Designing an antibody Fv against a bacterial chorismate mutase domain

This site on a bacterial chorismate mutase domain-containing protein poses a mixed chemical problem. Its helices and loops present acidic, basic and hydrophobic side chains alongside exposed backbone. A binder has to cover the nonpolar surface while making up for the water it strips from polar groups.

Target sequence: MRHQDTLAMLRAELDRIDVEFLAALGARVAVCRSIAHYKREHGVPMMQPHRIGVVQQRAARFAEAVDLDLTFMKRLYDLIIAETCRIEDLIIDADFGGSAA

Starting Fv: VH: EVQLQESGPSLVKPSQTLSLTCSVTGDSVTKRYWSWIRKFPGNKLEYMGYITNFGNTLYHPSLKSRISITRDTSKNQYYLQLNSVTTEDTATYYCASLRRGVWGAGTTVTVSS VL: DIVLTQSPATLSVTPGDSVSLSCRASQSITLLLHWYQQKSHESPRLLIKYALRSLSGIPSRFSGSGSGTDFTLSINSVETEDFGMYFCQQSYDFPPTFGGGTKLEIK

A model of the two together, with the target as the first chain:
Amino acid sequence: MRHQDTLAMLRAELDRIDVEFLAALGARVAVCRSIAHYKREHGVPMMQPHRIGVVQQRAARFAEAVDLDLTFMKRLYDLIIAETCRIEDLIIDADFGGSAA
Amino acid sequence: EVQLQESGPSLVKPSQTLSLTCSVTGDSVTKRYWSWIRKFPGNKLEYMGYITNFGNTLYHPSLKSRISITRDTSKNQYYLQLNSVTTEDTATYYCASLRRGVWGAGTTVTVSS
Amino acid sequence: DIVLTQSPATLSVTPGDSVSLSCRASQSITLLLHWYQQKSHESPRLLIKYALRSLSGIPSRFSGSGSGTDFTLSINSVETEDFGMYFCQQSYDFPPTFGGGTKLEIK
């Protein structure tokens, strides 16, 4: 009985942490949208490989510090970067769907 | 639907300037980044450069001394000029919105005396 | 410039075969690789963006995989309309570069 209660409490804590993680991801996406709007308004070059390198390197250092698999962390950030690049494409290409109501 | 159509001469003499026009329909040249890309004999593709929605340009370093990309917003067109051409500039030239994956049909330009 | 090396240069198959086309980058480009099809006398057609994402209207037999330096375009059960040239393209760093292409032809 006490072990079943402990597992339920740990799962509830994980659920709470997942809410925070998703909120952070949402906030990251919101900033990326703002960056994309800035790039569109000022004609900034499309490709920013230095920034990708910084983000990847920070993620790798974090994985090492908390003993997470480096391959996992690299793949996770590859996906995050690709999604934010997709969002940037939609914003810089400006008359995508929704604005033409 | 966005459509791109290249136009210009099919034959240019060495040392002359190659000038091509891209006519854009279904979209505005002021709202996108627009590219020129060429395909050499043997199917090698080379990205030449782009013009932004703000009118700024960025060119392939090997072409920087002799390339110009401009636009005319009233005609909804953008242009390629390539100075001092040689036979090595013989290619099929495409205009494109690379981010959207939309390309024109291409126009073949031969540089020959 | 980032070099993309495609292999094989030519792939001869019978309709119904399943095939894989390779693209290798000279450095990591994360997932910033895209696949095009170009048939004779047609403009290039974008199939896959960001290595993994099929565009709307692309047949489900086309799929992309890979990340970093090694990428694959897979065609499950090749159809007669699939014959033509296939190119990969990177958007990691300027200038965008293209692979040399793989010609998919009927055996």

All structures and binding effects described here are computed predictions, not measurements. Numbering runs sequentially along each chain and follows no antibody scheme. Binder residues are marked heavy or light, and all others belong to the target.

At the start, heavy Y33, heavy Y50 and heavy R99 gather around target M46, and heavy R99 also forms salt bridges with target E88 and D89. Light L31, light L32 and light Y50 lie along the helical stretch from target D78 to D89, while CDR-L3 meets target M47, P49 and I52. Each mutant is built from the best design so far, the incumbent, and compared with it.

1. With heavy T52N, heavy R100H and light R53E installed, the Fv is predicted to be a far inferior binder. In the incumbent, heavy T52 grazes target G43, heavy R100 rests on target D93, and light R53 forms a salt bridge with target E83. The mutant cannot be placed reliably, so its contacts are unknown. Losing positive charge near these acids is a plausible cause, but no single mutation can be blamed. The starting design stays.

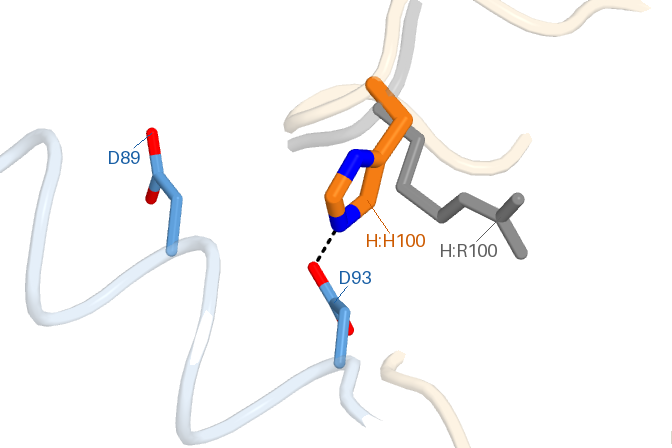
Heavy R100H is shown near target D89 and D93, with the old side chain gray, the new one orange and target residues blue. In every panel, a dashed line is a polar contact in that particular model; the text counts only contacts that most of the models share.

2. The mutant modeled here carries heavy K31S, heavy F54K and light R53Q, and it appears to enhance binding. In CDR-H1, heavy S31 trades the lysine's salt bridge with target D95 for a hydrogen bond from its own backbone to target R40. In CDR-H2, heavy K54 settles against target E41 and G43, which the phenylalanine only brushed, and heavy N56 gains hydrogen bonds to the backbone of target H42 and G43. Light Q53 gives up the salt bridge to target E83. A closer heavy-chain fit may explain the gain, though the mutations are not separated. All three carry forward.

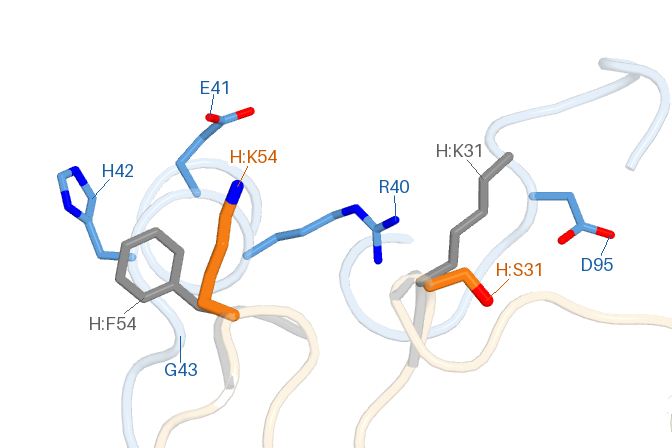
Heavy K31S and heavy F54K are shown with target R40, E41, H42, G43 and D95.

3. As a variant of the incumbent, the mutant with heavy T52V, light Y50G and light D93F is predicted to bind far more weakly. No dependable pose emerges. Beforehand, heavy T52 contacts target G43 and light D93 contacts target P49, while light Y50 covers target A82, C85 and R86 and hydrogen-bonds to D89. Glycine removes both ring and hydroxyl, making it a reasonable suspect, but either companion could contribute. None is kept.

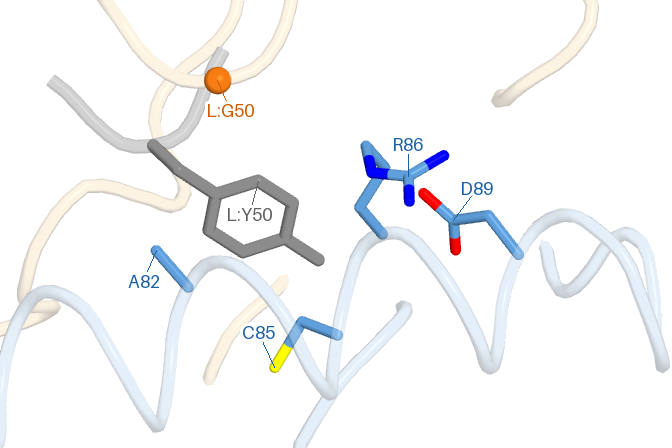
Light Y50G is shown with target A82, C85, R86 and D89.

4. Here is what heavy N53E does to this binder: it lowers predicted affinity. The CDR-H2 asparagine hydrogen-bonds to the backbone of target R40, whereas glutamate lies against that arginine and forms a salt bridge. Heavy N56 also loses its bond to the backbone of target H42. Glutamate lacks the amide's hydrogen-bond donor, and the new ion pair apparently does not repay the lost backbone recognition. The asparagine stays.

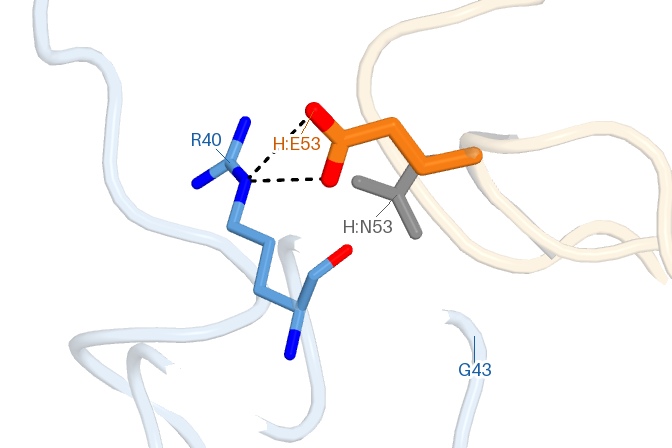
Heavy N53E is shown beside target R40 and G43.

5. Benchmarked against the incumbent, light Q53R ranks higher for predicted binding. Glutamine at this CDR-L2 position only skims target A82, E83 and R86. The restored arginine packs against R86 despite their like charges, and the original salt bridge to E83 does not reappear. Arginines can stack, so added packing may outweigh repulsion. The reversion is kept, and it suggests that mutant 2 owes its gain to the heavy chain.

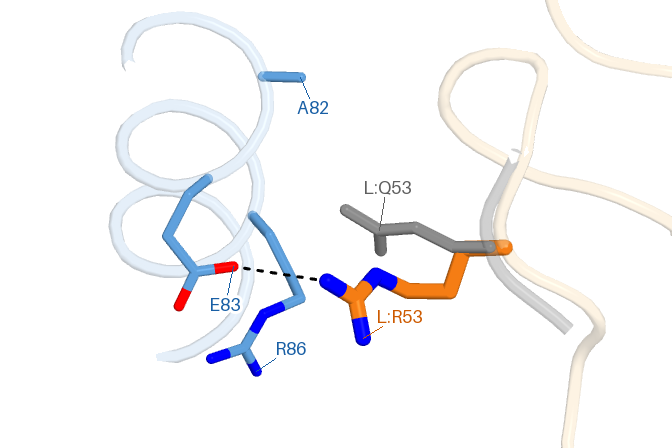
Light Q53R is shown with target A82, E83 and R86.

6. With heavy K54V installed, the Fv is expected to be a superior binder. Lysine lies against target E41, H42 and G43, while valine makes only glancing contact with these residues and R40. The contacts do not explain the improvement. One possibility is that a short, uncharged side chain costs less to immobilize and desolvate here. This mutant becomes the incumbent.

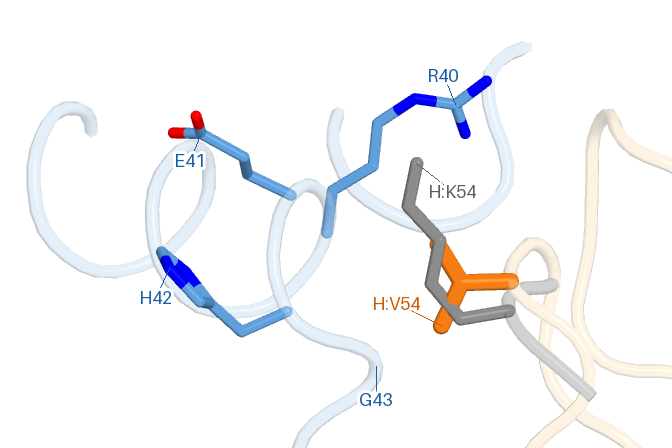
Heavy K54V is shown beside target R40, E41, H42 and G43.

7. The mutation modeled in this case is heavy Y33F, and it appears to impair binding. The CDR-H1 ring still contacts target G43, M46 and I92, but without the hydroxyl, the hydrogen bond to the backbone of V44 disappears. So does the bond from this residue's own backbone to target D93, and heavy N56 and heavy R100 lose bonds to target backbone too. The hydroxyl probably helps position the surrounding network. Tyrosine stays.

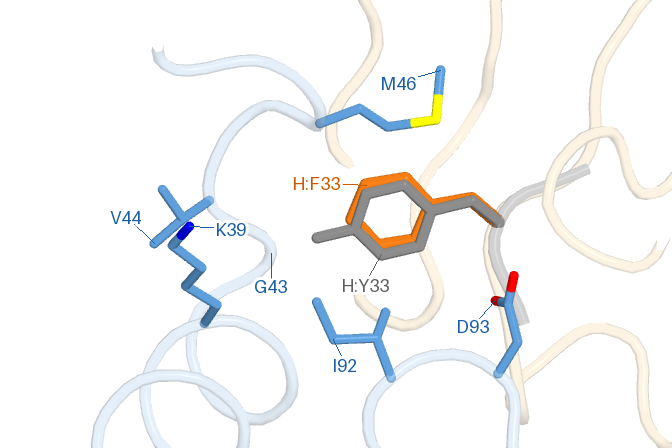
Heavy Y33F is shown among target G43, V44, M46, I92 and D93.

8. As a variant of the incumbent, heavy Y50S is a far weaker binder in the prediction. This CDR-H2 tyrosine both presses against target M46 and hydrogen-bonds to its backbone. Serine keeps no lasting contact, presumably because it is too short, and heavy Y33 also loses its hold on M46. The two rings seem to cooperate in holding the methionine. The mutation is dropped.

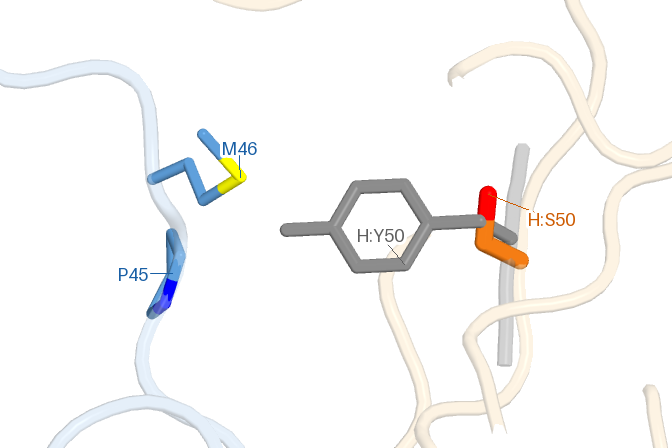
Heavy Y50S is shown with target P45 and M46.

9. Here is what heavy R99Y does: it sharply lowers computed affinity. The CDR-H3 arginine lies against target M46 and I92 and forms salt bridges with E88, D89 and D93. Tyrosine still touches M46 and D89 but cannot pair with their neighboring charges as a cation does, and heavy Y50 loses its contacts with M46. Leaving the acidic cluster without this positive partner is the likely cost. Arginine stays.

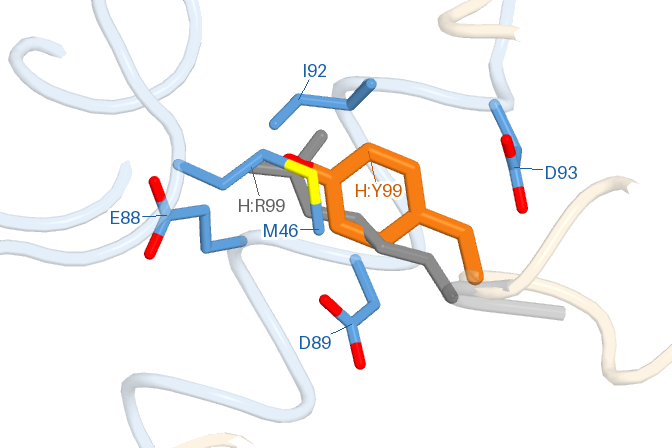
Heavy R99Y is shown with target M46, E88, D89, I92 and D93.

10. Benchmarked against the incumbent, the mutant with heavy Y33R, light L32D and light L52S ranks far lower for predicted binding. Its position on the target is too uncertain to interpret. In the incumbent, heavy Y33 contacts target M46 and I92, light L32 rests on target C85, and light L52 hardly reaches target L79. Putting charges into largely nonpolar contacts could be responsible, although this mutant cannot apportion the damage. All three are discarded.

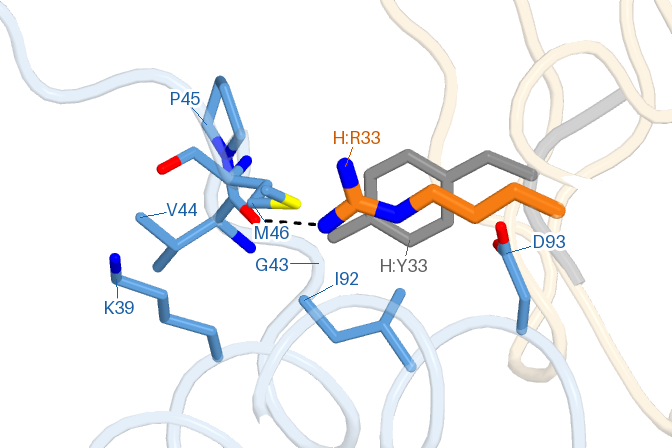
Heavy Y33R is shown among target K39, G43, V44, M46, I92 and D93.

11. With heavy Y33L, light S28L and light P96Y installed, the Fv is predicted to bind far less well. Heavy L33 loses the tyrosine's packing and hydrogen bonds and merely brushes target D93, while heavy Y50 lets go of target M46. Light L28 loses the serine's faint contact with target K74, and light Y96 touches target M47 as proline did. The contact losses point toward heavy position 33, without isolating it. The incumbent stands.

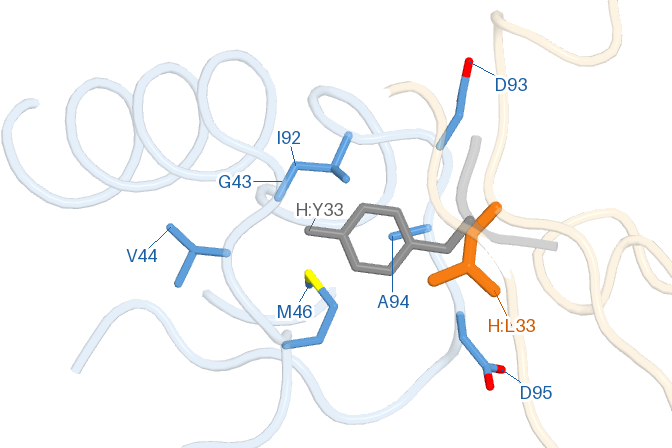
Heavy Y33L is shown with target G43, V44, M46, I92 and D93.

12. Modeled together, heavy T30F, light S91I and light Y92N appear to impair binding severely. Heavy F30 loses the threonine's marginal contact with target R40. In CDR-L3, light I91 gains packing against target M47, but light N92 only skims P49 and I52, where the tyrosine sat firmly. Several heavy-chain contacts with target D93 also vanish. Losing the aromatic ring may matter, though its share is unknown. Nothing carries forward.

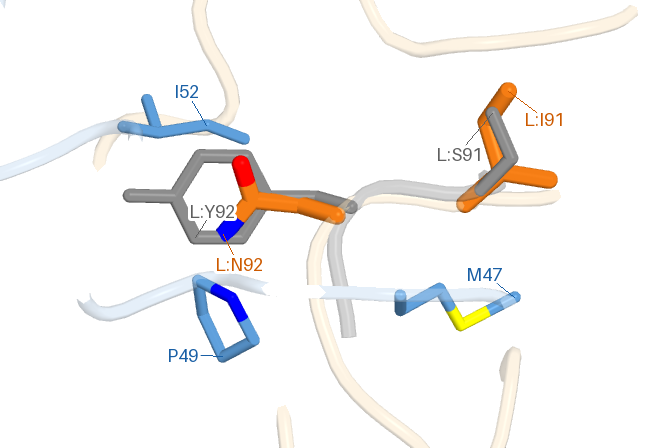
Light Y92N and light S91I are shown with target M47, P49 and I52.

13. As a variant of the incumbent, light P96L is predicted to be a weaker binder. Both side chains contact target M47, and the visible loss is elsewhere, in the bond from the heavy Y33 backbone to target D93. Local contacts offer little explanation. Proline restricts the backbone and may hold CDR-L3 in a useful shape, and it is retained.

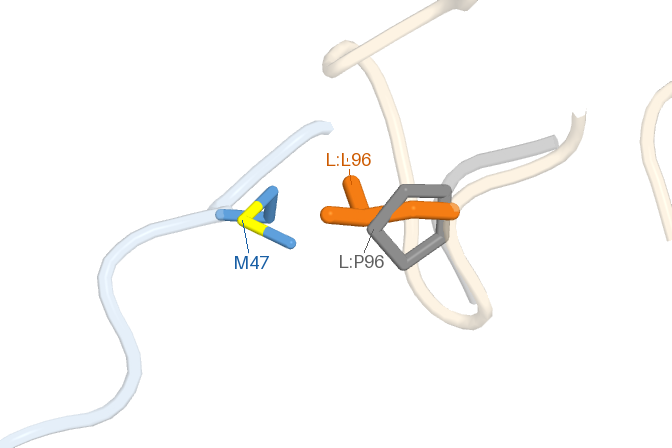
Light P96L is shown beside target M47.

14. Here is what heavy R99D does to this binder: it greatly lowers predicted affinity. Aspartate still touches target M46, but the salt bridges are gone and its negative charge now sits close to target D89. Heavy R32 picks up a salt bridge with target D93, as in mutant 9, again without rescuing the design. Both results suggest that this position needs positive charge. The incumbent is unchanged.

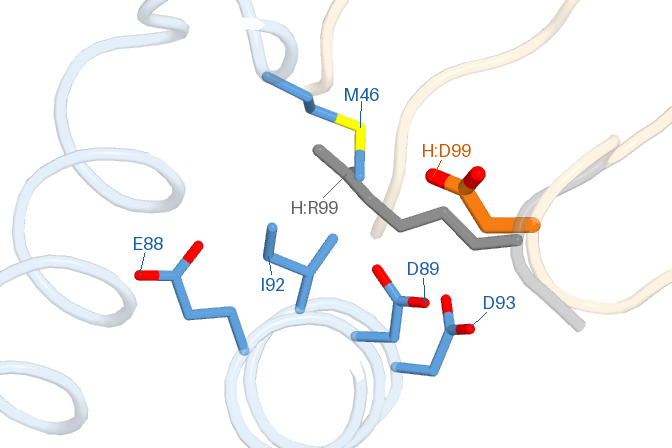
Heavy R99D is shown with target M46, E88, D89, I92 and D93.

15. Benchmarked against the incumbent, the combination of heavy R32V, heavy Y50F and heavy R99M ranks far lower for modeled binding. Heavy V32 stays against target D93 but loses the salt bridge to D95. Heavy F50 contacts target P45 in place of M46, with no backbone hydrogen bond. Heavy M99 retains much of the arginine's packing and none of its salt bridges. Taken together, the mutations suggest that nonpolar contact cannot replace these polar interactions. They are not kept.

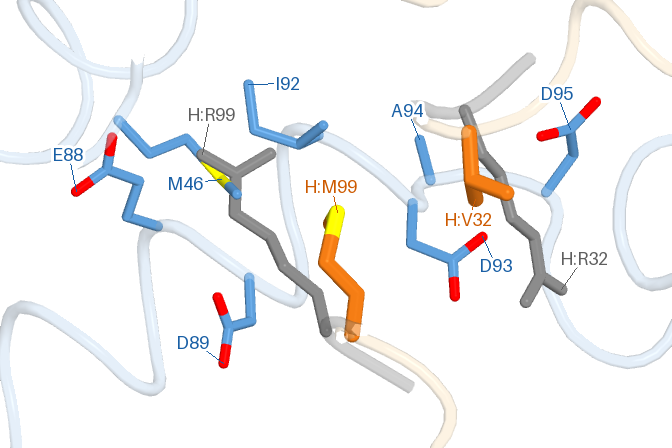
Heavy R99M and heavy R32V are shown with target M46, E88, D89, I92, D93 and D95.

16. With light L32D installed alone, the Fv is expected to be a far inferior binder. The CDR-L1 leucine rests on target C85, whereas the aspartate mutant yields no trustworthy pose. Burying a carboxylate against a weakly polar cysteine on an acid-rich helix is probably costly. This mutation could suffice to explain mutant 10, though that does not clear its companions there. Leucine stays.

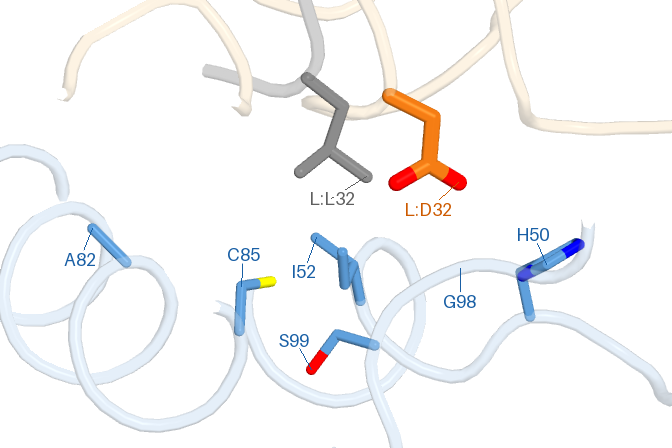
Light L32D is shown with target H50, I52, A82 and C85.

17. The mutation modeled here is light S91Y, and it appears to leave binding about the same. Serine scarcely reaches target M47, while tyrosine packs against it. This CDR-L3 position evidently has room for a ring, but the extra contact brings no clear benefit. The incumbent keeps its serine.

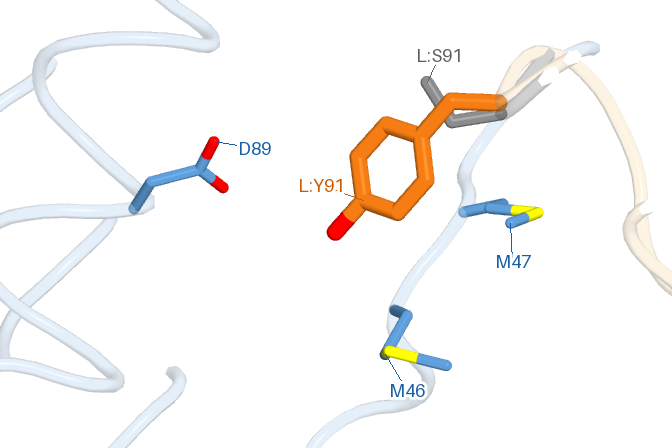
Light S91Y is shown with target M46, M47 and D89.

The best design overall is mutant 6: VH: EVQLQESGPSLVKPSQTLSLTCSVTGDSVTSRYWSWIRKFPGNKLEYMGYITNVGNTLYHPSLKSRISITRDTSKNQYYLQLNSVTTEDTATYYCASLRRGVWGAGTTVTVSS VL: DIVLTQSPATLSVTPGDSVSLSCRASQSITLLLHWYQQKSHESPRLLIKYALRSLSGIPSRFSGSGSGTDFTLSINSVETEDFGMYFCQQSYDFPPTFGGGTKLEIK

It differs from the start by heavy K31S and heavy F54V, since light position 53 returns to arginine. It is predicted to bind far better than the starting Fv, and its interface is modeled with confidence.

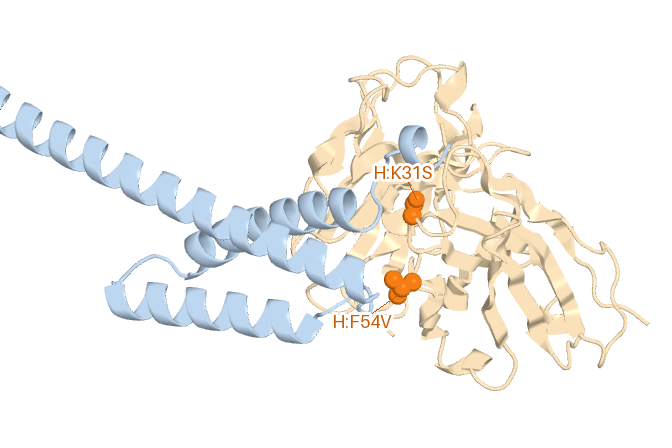
The final complex is shown with the target pale blue, the binder pale orange and side chains that differ from the start as orange spheres.

The predictions favor a heavy chain that grips target M46 and answers the nearby acids. Heavy position 99 wants the length and positive charge of arginine, facing target E88, D89 and D93. Heavy positions 33 and 50 want tyrosines, which combine packing with hydrogen bonds to target backbone, although the hydroxyl's value is isolated only at heavy 33. Near target R40 to G43, asparagine is favored over glutamate at heavy 53, and valine over lysine at heavy 54. Serine at heavy 31 accompanies a gain but is never tested alone.

On the light chain, the predictions favor leucine at 32 against target C85, arginine at 53 against target R86, and proline at 96 beside target M47. Light Y50 and light Y92 look worth preserving, on the weaker evidence of combined mutations, while light 91 accepts serine or tyrosine. The predictions argue against placing acids at heavy 99 or light 32, shrinking the tyrosines around target M46, and trading hydrogen bonds to target backbone for a new salt bridge.